Q: The target is the BnaA06g12210D protein from Brassica napus: MDIGFLPNIFTNAIKLRSLDVSRNRLVGKLPKSLINCESMEYLNLKGNKFKDTFPSWLGSLGSLHVLFLESNAFYGPVSSRFWFPSMRVIDISHNNFNGTLPQDYFVNWLQMSTVEGAEFSYQDGKPFNYEDLIEMMYKGVDTEFPRIFLGYKAIDFSGNKFTGRIPKSVGLLKELIHVNFSRNAFTGSIPSSFANLTNLEALDLSHNKLSGNIPRDLAGLSFVSYLDFSHNLLQG

The starting minibinder is: EEEIEFLKKIKFIFVLDKDDEDLDEILEEFLKLLEKELEKELKGDDGDEVEIEIDIEIEIEDDDDDKKKKVKVKINGLRIRKRR

Structure prediction before any mutation:
């Protein structure tokens, strides 16, 4: 006998900082009371059977640094404009998201844009400290990061049904270390703005419909040790 | 009598002021809501009464630097018994 839904227990959870329900058999939609978790920094829904649209209302959670939706049944477009000013790590991979991402999609993702951004405005005047594990595909291998550190910033949108062009605004997220857009239906050229990501260590754009040449400016990325552009329509 | 192993990876971390006497109220309300919603889910089809046992681990860490304490609530398991 299984618990079917994540119980609607967050009505007065204003001091909740971290929620991890990963690898359960939860189904259905996210409970609306999660909007009341105004101090929440970490939300891990990985490995469930949630079937809902992208929870854009989580953008009102100004302290949210880590969001894992990986390996669920989320669906629909993610094209509505929402802001995650404090987001450091987001993984929405292996769902059924579709549609396009507007070219300015990442404009207001301040914590990933510069060291001088919102990072100097710590919640309660100190670095957030949670002991929860980050587990992400990194350089082609599932990797555990046993503690979140301030310098690790990553996005993983892989394994969905996204179409259209990769947004050039990704180049605004200069603090990113890991970017994964693989296994979608992205088209067009690889944005040359990836060359702005001077801290980048891993970039996976494989298994898409990307075309054109690989931008030569990417050769200047001195920290990159993993690039995968395979299974596309690229030249050169 | 059925024992079901799920929800055992659920972790909640709360941060409270050092002098905050709300801890008992927060945990009590949280656990009451949890039991209520679980009973609602499980009671359903037959109208059978169910007894729910929730295995909970609570760890409290003081943080003297900012006069806060962290309360980690971990659900280790769920046991369900139906009354005949």
């Amino acid at each position: 006998m299984d618990i079917g839904f994540l119980p609607n227990i967050f009505t007065n959870a204003i001091k909740l900082r971290s929620l991890d329900v990963s690898r359960n058999r939860l189904v259905g939609k996210l409970p609306k009371s999660l909007i009341n978790c105004e101090s929440m920094e970490y939300l891990n829904l990985k490995g469930n059977k949630f079937k809902d649209t992208f929870p854009s209302w989580l953008g009102s959670l100004g302290s949210l640094h880590v969001l894992f939706l990986e390996s669920n049944a989320f669906y629909g477009p993610v094209s509505s404009r929402f802001w995650f000013p404090s987001m450091r790590v987001i993984d929405i991979s292996h769902n059924n998201f579709n549609g396009t991402l507007p070219q300015d999609y990442f404009v207001n993702w301040l914590q990933m844009s510069t060291v001088e951004g919102a990072e100097f405005s710590y919640q309660d005047g100190k670095p957030f400290n949670y002991e929860d594990l980050i587990e992400m595909m990194y350089k082609g291998v599932d990797t555990e990061f046993p503690r979140i550190f301030l310098g690790y910033k990553a996005i993983d949108f892989s394994g969905n049904k996204f179409t259209g062009r990769i947004p050039k605004s990704v180049g605004l997220l200069k603090e990113l270390i890991h970017v994964n857009f693989s296994r979608n239906a992205f088209t067009g050229s690889i944005p040359s703005s990836f060359a702005n990501l001077t801290n980048l260590e891993a970039l996976d754009l494989s298994h898409n419909k990307l075309s054109g040449n690989i931008p030569r400016d990417l050769a200047g990325l001195s920290f990159v040790s993993y690039l995968d552009f395979s299974h596309n329509l690229l030249q050169g | 009598e059925e024992e079901i192993e799920f929800l055992k990876k659920i972790k909640f971390i709360f941060v409270l002021d050092k002098d905050d006497e709300d801890l008992d109220e927060i945990l009590e309300e949280f656990l009451k809501l949890l039991e209520k919603e679980l009973e609602k889910e499980l009671k359903g089809d037959d109208g059978d009464e169910v007894e729910i046992e929730i295995d909970i681990e609570i760890e409290i860490e003081d943080d003297d630097d900012d006069k806060k304490k962290k309360v980690k609530v971990k659900i280790n398991g769920l046991r369900i018994r139906k009354r005949r």

A: All structures and binding outcomes discussed here are computed, not measured.

Q: What does L33M+E37Q do to the starting design?

A: The binder's Leu33 and Glu37, in its helix, both rest against target Ile9. The mutant is expected to be a weaker binder. It has no reliably predicted pose, so its contacts are unknown and neither mutation can be singled out. The starting design remains the incumbent, the best so far.

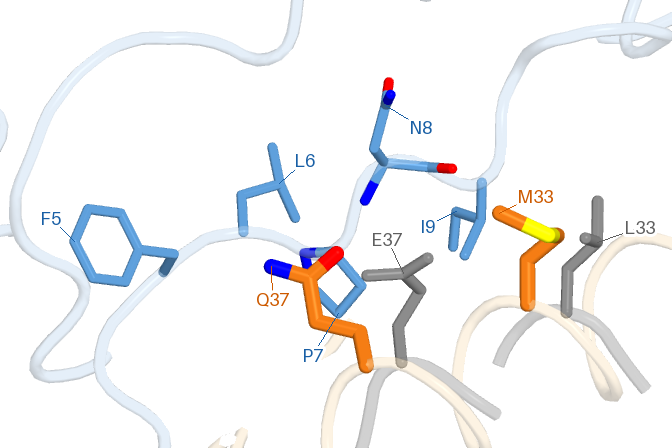
L33M+E37Q overlaid on the starting pose near target Pro7, Asn8 and Ile9, with old side chains gray, new ones orange and target residues blue. Throughout, dashed lines are the polar contacts of just the one model drawn; the text follows the consensus of the predictions, so the two can differ.

Q: What about F12E+E41Q+L78F?

A: Binder Phe12, on the second strand, nestles among target Ile9, Phe10, Leu16 and Leu19. Glu41 grazes target Gly4 and Phe5, and Leu78 has no consistent contact. This mutant is expected to be a much weaker binder, and its placement is uncertain. Burying a charged glutamate among hydrophobic residues is a plausible cause, though the mutations are not separated.

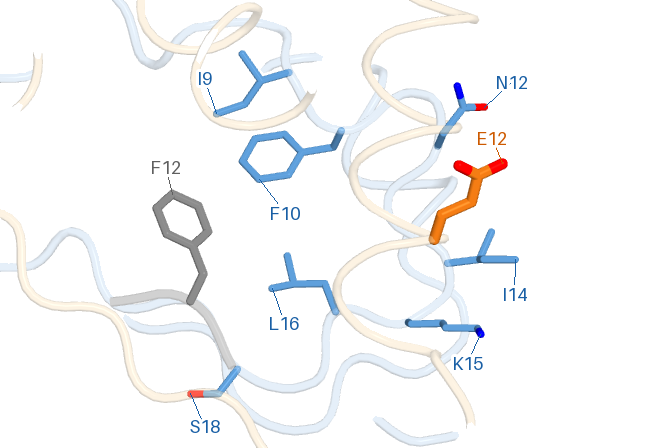
F12E overlaid on the starting pose near target Ile9, Phe10 and Leu16.

Q: How does K8W+L78V fare?

A: Binder Lys8, in a loop, only brushes target Asn24, and Leu78 makes no lasting contact. The mutant is expected to be a stronger binder and becomes the incumbent. Trp8 lies against target Pro7 and Leu26, and binder Lys9 gains a backbone hydrogen bond to Asn24, although binder Asp20 loses its salt bridge with target Lys15. Covering nonpolar surface may help, but Val78, still without a steady contact, could contribute through the fold.

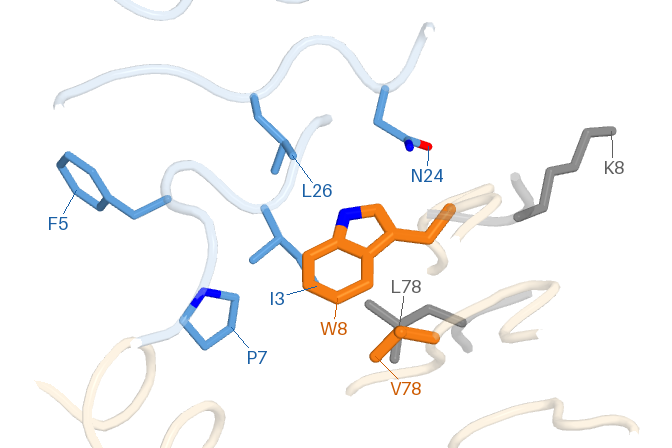
K8W+L78V, with target Pro7, Asn24 and Leu26.

Q: And D17Y+E21W+D66Q?

A: Binder Asp17 just reaches target Lys15, Glu21 has no regular partner, and Asp66 forms a salt bridge with target Lys126. A weaker binder is expected. Tyr17 hydrogen-bonds to target Arg17, Trp21 leans on Lys15, and Gln66 meets target Asp124. Removing several acids near a basic surface may cost more than these contacts return.

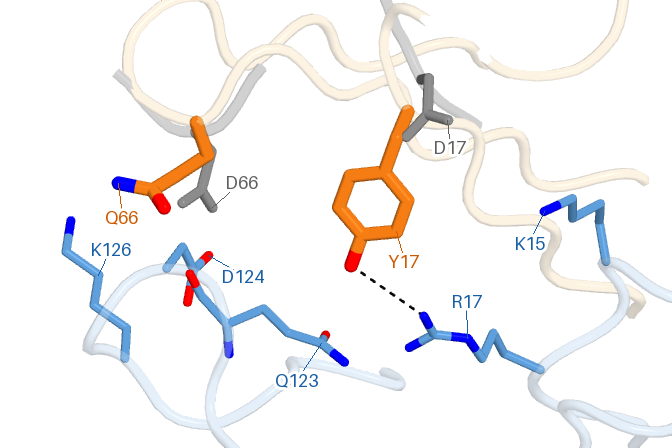
D17Y and D66Q, with target Lys15, Arg17, Asp124 and Lys126.

Q: What happens with W8H+I13Y+V15H?

A: Binder Trp8 covers target Pro7 and Leu26. Ile13 pairs its backbone with target Arg17 and Ser18, while Val15 pairs with Lys15 and touches Arg17. The mutant is expected to be a far weaker binder. His8 gives up that packing and makes a backbone hydrogen bond to target Asn24. Tyr13 stays paired and reaches target Asn129. His15 hydrogen-bonds to target Asp124 but loses the backbone bond to Lys15. Fraying of the strand pairing is a likely contributor.

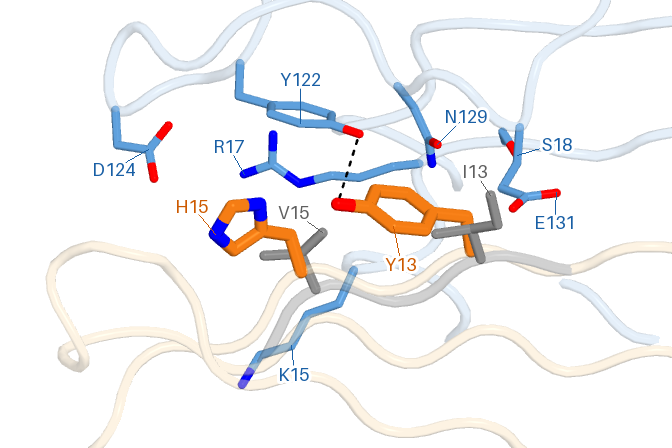
I13Y and V15H, with target Lys15, Arg17, Ser18, Asp124 and Asn129.

Q: What does I13F do alone?

A: Besides its backbone pairing, binder Ile13 sets its side chain against target Ser18. The mutant is expected to bind about as well as the incumbent, which stays. Phe13 keeps the pairing and adds contact with target Arg17 and Asn129. A ring evidently fits, suggesting that bulk at position 13 does not explain the previous result.

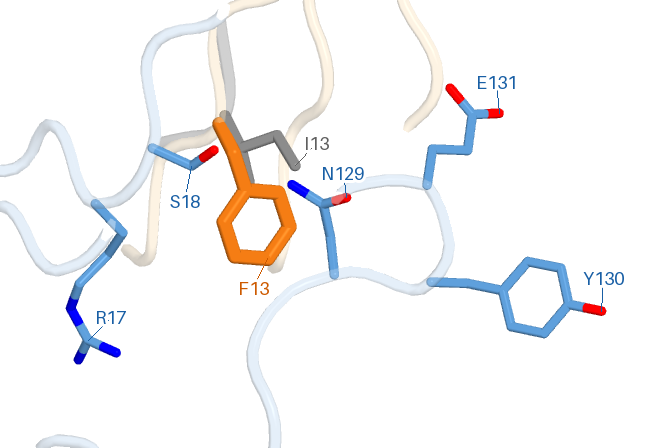
I13F, with target Arg17, Ser18 and Asn129.

Q: Where does K70Y lead?

A: Binder Lys70, on the fourth strand, makes only glancing contact with target Asn129. This mutant is expected to be a stronger binder and takes over as incumbent. Tyr70 lies against target Lys126, Pro127 and Phe128. Binder Ile13 now also reaches Phe128, and binder Lys11 hydrogen-bonds to the backbone of target Glu131. The ring probably gives this target loop a broad surface to settle on, which a flexible lysine does not.

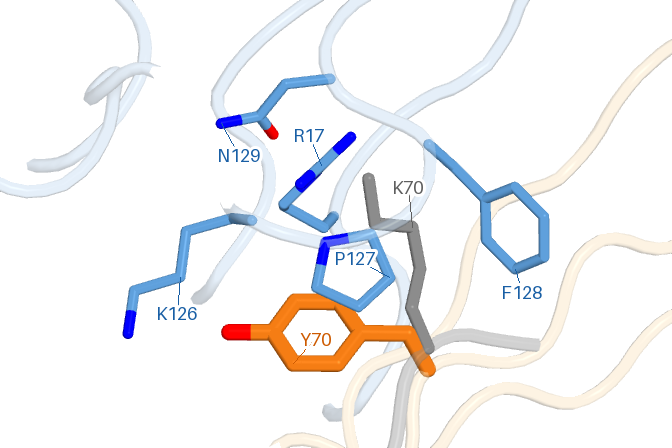
K70Y, with target Lys126, Pro127 and Phe128.

Q: What about D63V?

A: Binder Asp63, on the third strand, forms a salt bridge with target Lys126 and touches Pro127. The mutant is expected to be a weaker binder. Val63 has no dependable contact, and binder Tyr70 and Ile13 lose their packing on Pro127 and Phe128, respectively. The acid seems to help hold that loop against the binder.

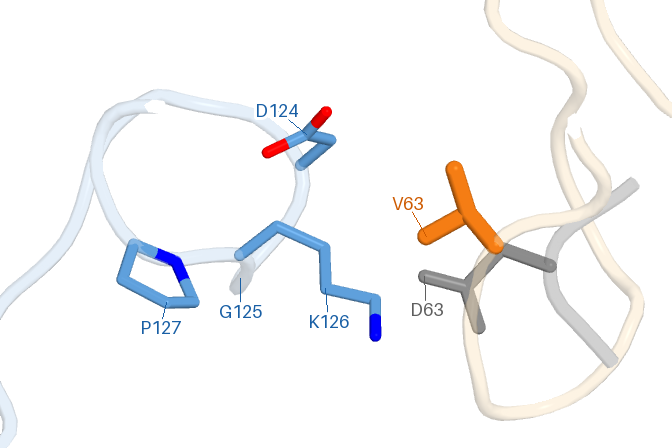
D63V, with target Lys126 and Pro127.

Q: How does I60A compare?

A: Binder Ile60, on the same strand, skims target Phe128. Predicted binding is essentially unchanged, so the incumbent stays. Ala60 makes no steady contact, and the isoleucine apparently adds little to the interface.

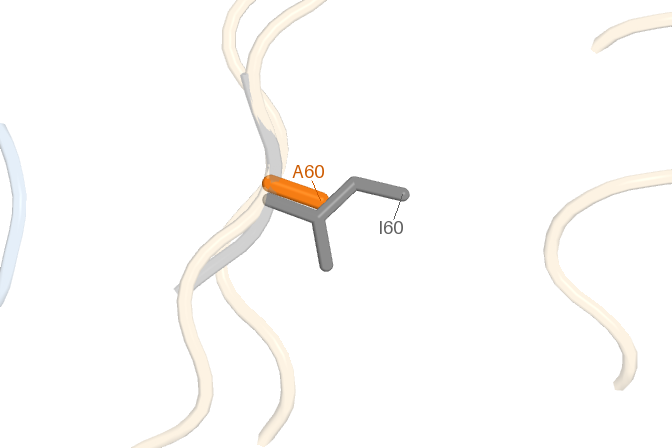
I60A, with no target residue near enough to draw.

Q: And F12L+D66K?

A: In the incumbent, binder Phe12 contacts target Ile9, Leu16 and Leu19, and Asp66 pairs with target Lys126. The mutant is expected to be a comparable binder and is not kept. Leu12 retains Leu16 and Leu19, while Lys66 hydrogen-bonds to the backbone of Lys126. A smaller hydrophobic residue may be enough at position 12.

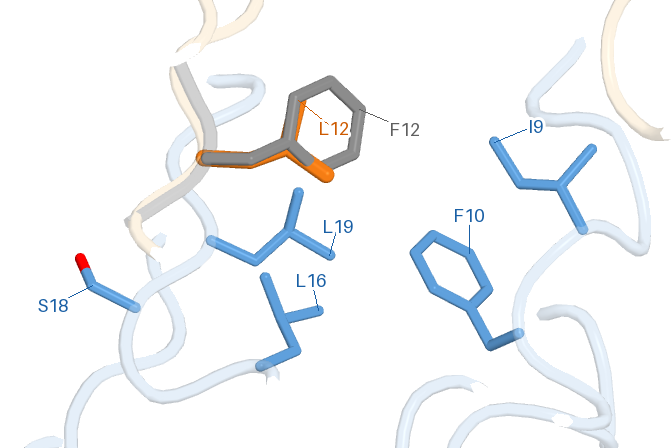
F12L, with target Ile9, Leu16 and Leu19.

Q: What comes of W8V+L16F+L34Y?

A: Binder Trp8 sits against target Ile3, Pro7 and Leu26, Leu16 has no stable contact, and Leu34 touches target Ile9. The result is expected to be a stronger binder, and it becomes the incumbent. Val8 touches target Asn24, Phe16 lies along target Lys15, and Tyr34 spans Pro7 and Ile9. Binder Asp20 also regains its salt bridge with Lys15. The new rings may supply useful packing, but no mutation can take sole credit. Tryptophan is evidently dispensable at position 8 in this combination.

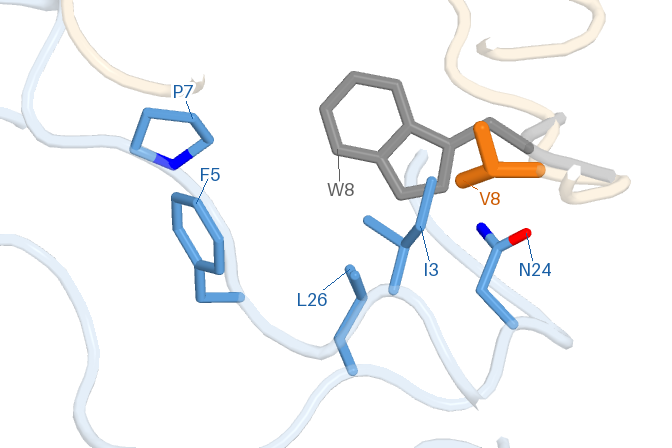
W8V, with target Ile3, Pro7, Asn24 and Leu26.

Q: What does F14W+D66K do?

A: Binder Phe14 rests on target Lys15 and Leu16, and Asp66 still pairs with Lys126. Little change in binding is expected, and the incumbent stays. Trp14 extends to target Ala13, while Lys66 hardly reaches target Asp124 and Gly125. Binder Asp63 also loses its salt bridge, so that charge pair alone may not explain the D63V result.

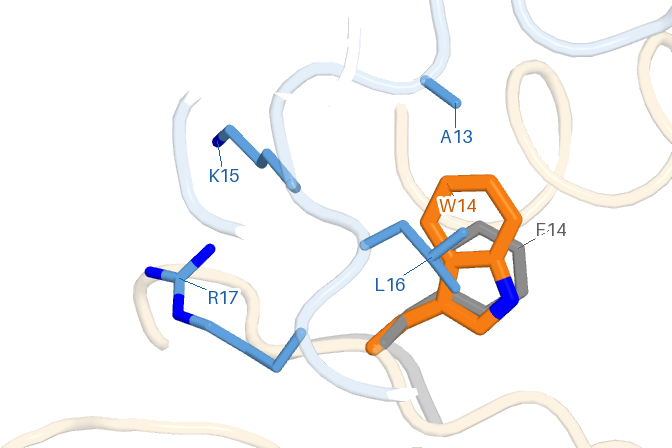
F14W, with target Ala13, Lys15 and Leu16.

Q: And D66K by itself?

A: It replaces the binder loop's acidic partner for target Lys126. The mutant is expected to bind about equally well and is set aside. Lys66 forms a salt bridge with target Asp124 instead. With both charges available on this target loop, either charge seems workable at position 66.

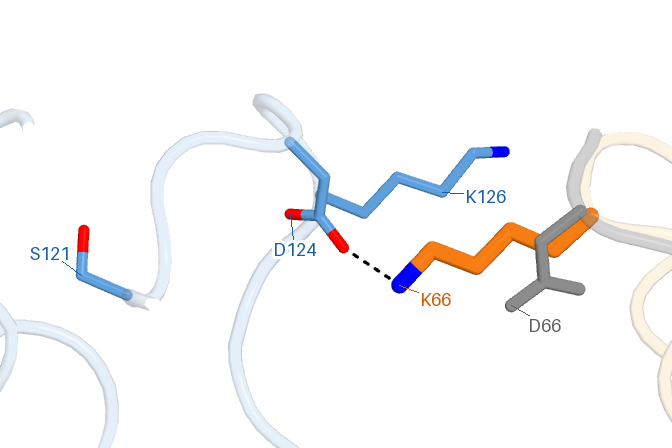
D66K, with target Asp124 and Lys126.

Q: What about F14W by itself?

A: Binder Phe14 again starts against target Lys15 and Leu16. Predicted binding stays level, and the incumbent is retained. Trp14 adds target Ala13, but binder Phe12 loses contact with target Ile9. The larger ring may simply trade one contact for another.

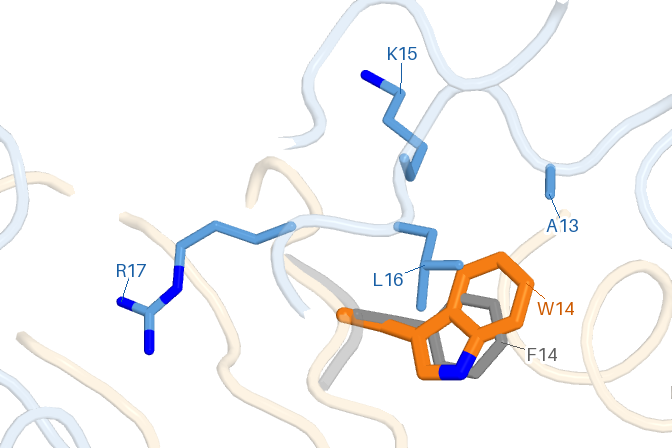
F14W alone, with target Ala13, Lys15 and Leu16.

Q: How does F6K+F12L+L33K turn out?

A: Binder Phe6 touches target Met1 and Ile3, Phe12 fills its hydrophobic patch, and Leu33 meets target Ile9. The mutant is expected to be a similar binder, so it is not adopted. Lys6 keeps Ile3, Leu12 keeps Leu16 and Leu19, and Lys33 still touches Ile9. Lysine's long hydrocarbon stem can probably stand in at the rim of the interface.

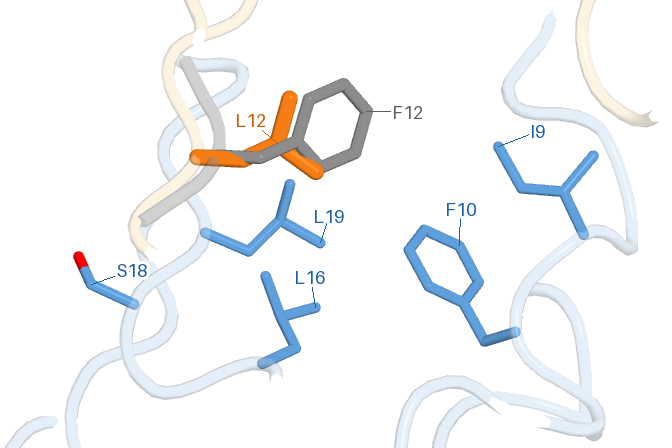
F12L, with target Ile9, Phe10, Leu16 and Leu19.

Q: What is the effect of D62N?

A: Binder Asp62, on the third strand, has only marginal contact with target Pro127. No real change in binding is expected, and the incumbent stays. Asn62 has no regular partner, and binder Tyr70 slips off Pro127 without apparent cost. Unlike its neighbor Asp63, this acid appears replaceable.

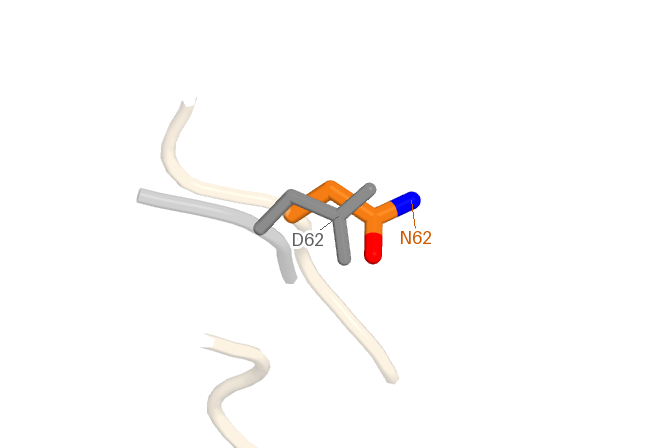
D62N, with no target residue within drawing range.

Q: And F6W+L38V?

A: Binder Phe6 lies on target Met1 and Ile3, and Leu38, in the helix, on target Phe5 and Pro7. The mutant is expected to roughly match the incumbent's binding and does not replace it. Trp6 shifts to target Gly4, Val38 only grazes its partners, and binder Glu37 picks up Pro7. The target's N-terminal stretch seems to accept varied packing.

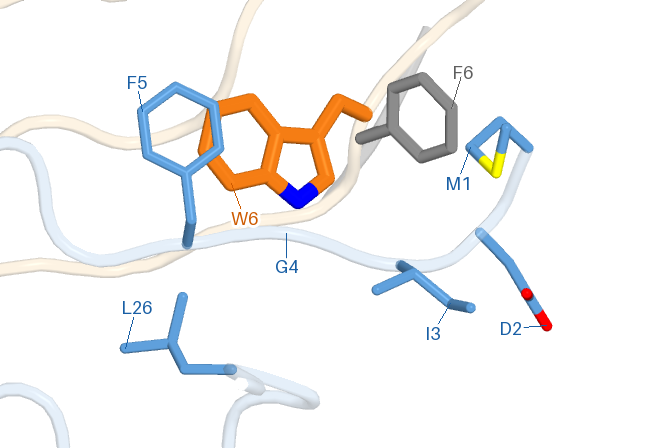
F6W, with target Met1, Ile3 and Gly4.

Q: What does E61V do?

A: Binder Glu61, on the third strand, lies against target Pro127 and Phe128. Predicted binding is about the same, so the incumbent stands. Val61 keeps both contacts, suggesting that they depend on side-chain carbon more than on charge.

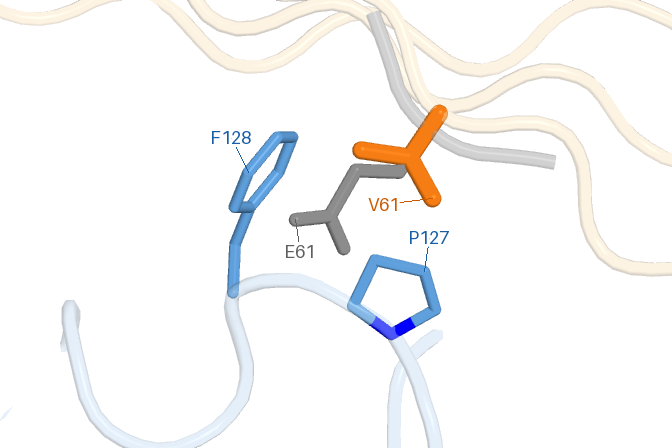
E61V, with target Pro127 and Phe128.

Q: Which design is best overall?

A: The incumbent carrying K8V+L16F+L34Y+K70Y+L78V relative to the start. It is expected to be a much stronger binder than the starting design, and its interface is modelled with confidence.

Its sequence is: EEEIEFLVKIKFIFVFDKDDEDLDEILEEFLKLYEKELEKELKGDDGDEVEIEIDIEIEIEDDDDDKKKYVKVKINGVRIRKRR

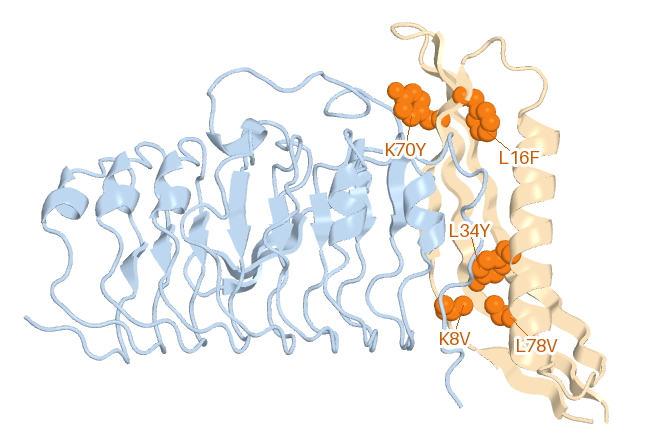
The final complex, with the target pale blue, the binder pale orange and side chains that differ from the start as orange spheres.

Q: What does this target want from a binder?

A: The predictions favor a strand, binder positions 11 to 15, whose backbone pairs with the target between Lys15 and Asp20. Position 12 suits a hydrophobic side chain, phenylalanine or leucine, facing target Leu16 and Leu19. Position 13 accepts isoleucine or phenylalanine, and position 14 phenylalanine or tryptophan, with no predicted gain from extra size.

On one flank, the predictions favor helix residues covering target Phe5, Pro7 and Ile9. Tyr34 there and Phe16 beside target Lys15 belong to the best design, though their benefit is seen only together with Val8. On the other flank, the target's Lys126 to Phe128 loop gives the clearest single-mutation evidence, favoring tyrosine at binder position 70 and aspartate over valine at 63. Positions 6, 60, 61, 62 and 66 look tolerant.

Beyond D63V, the cautions come from combined mutations and are less certain: avoid a charge in the hydrophobic patch at position 12, loss of backbone pairing at 15, and removing several acids at once near the target's basic residues.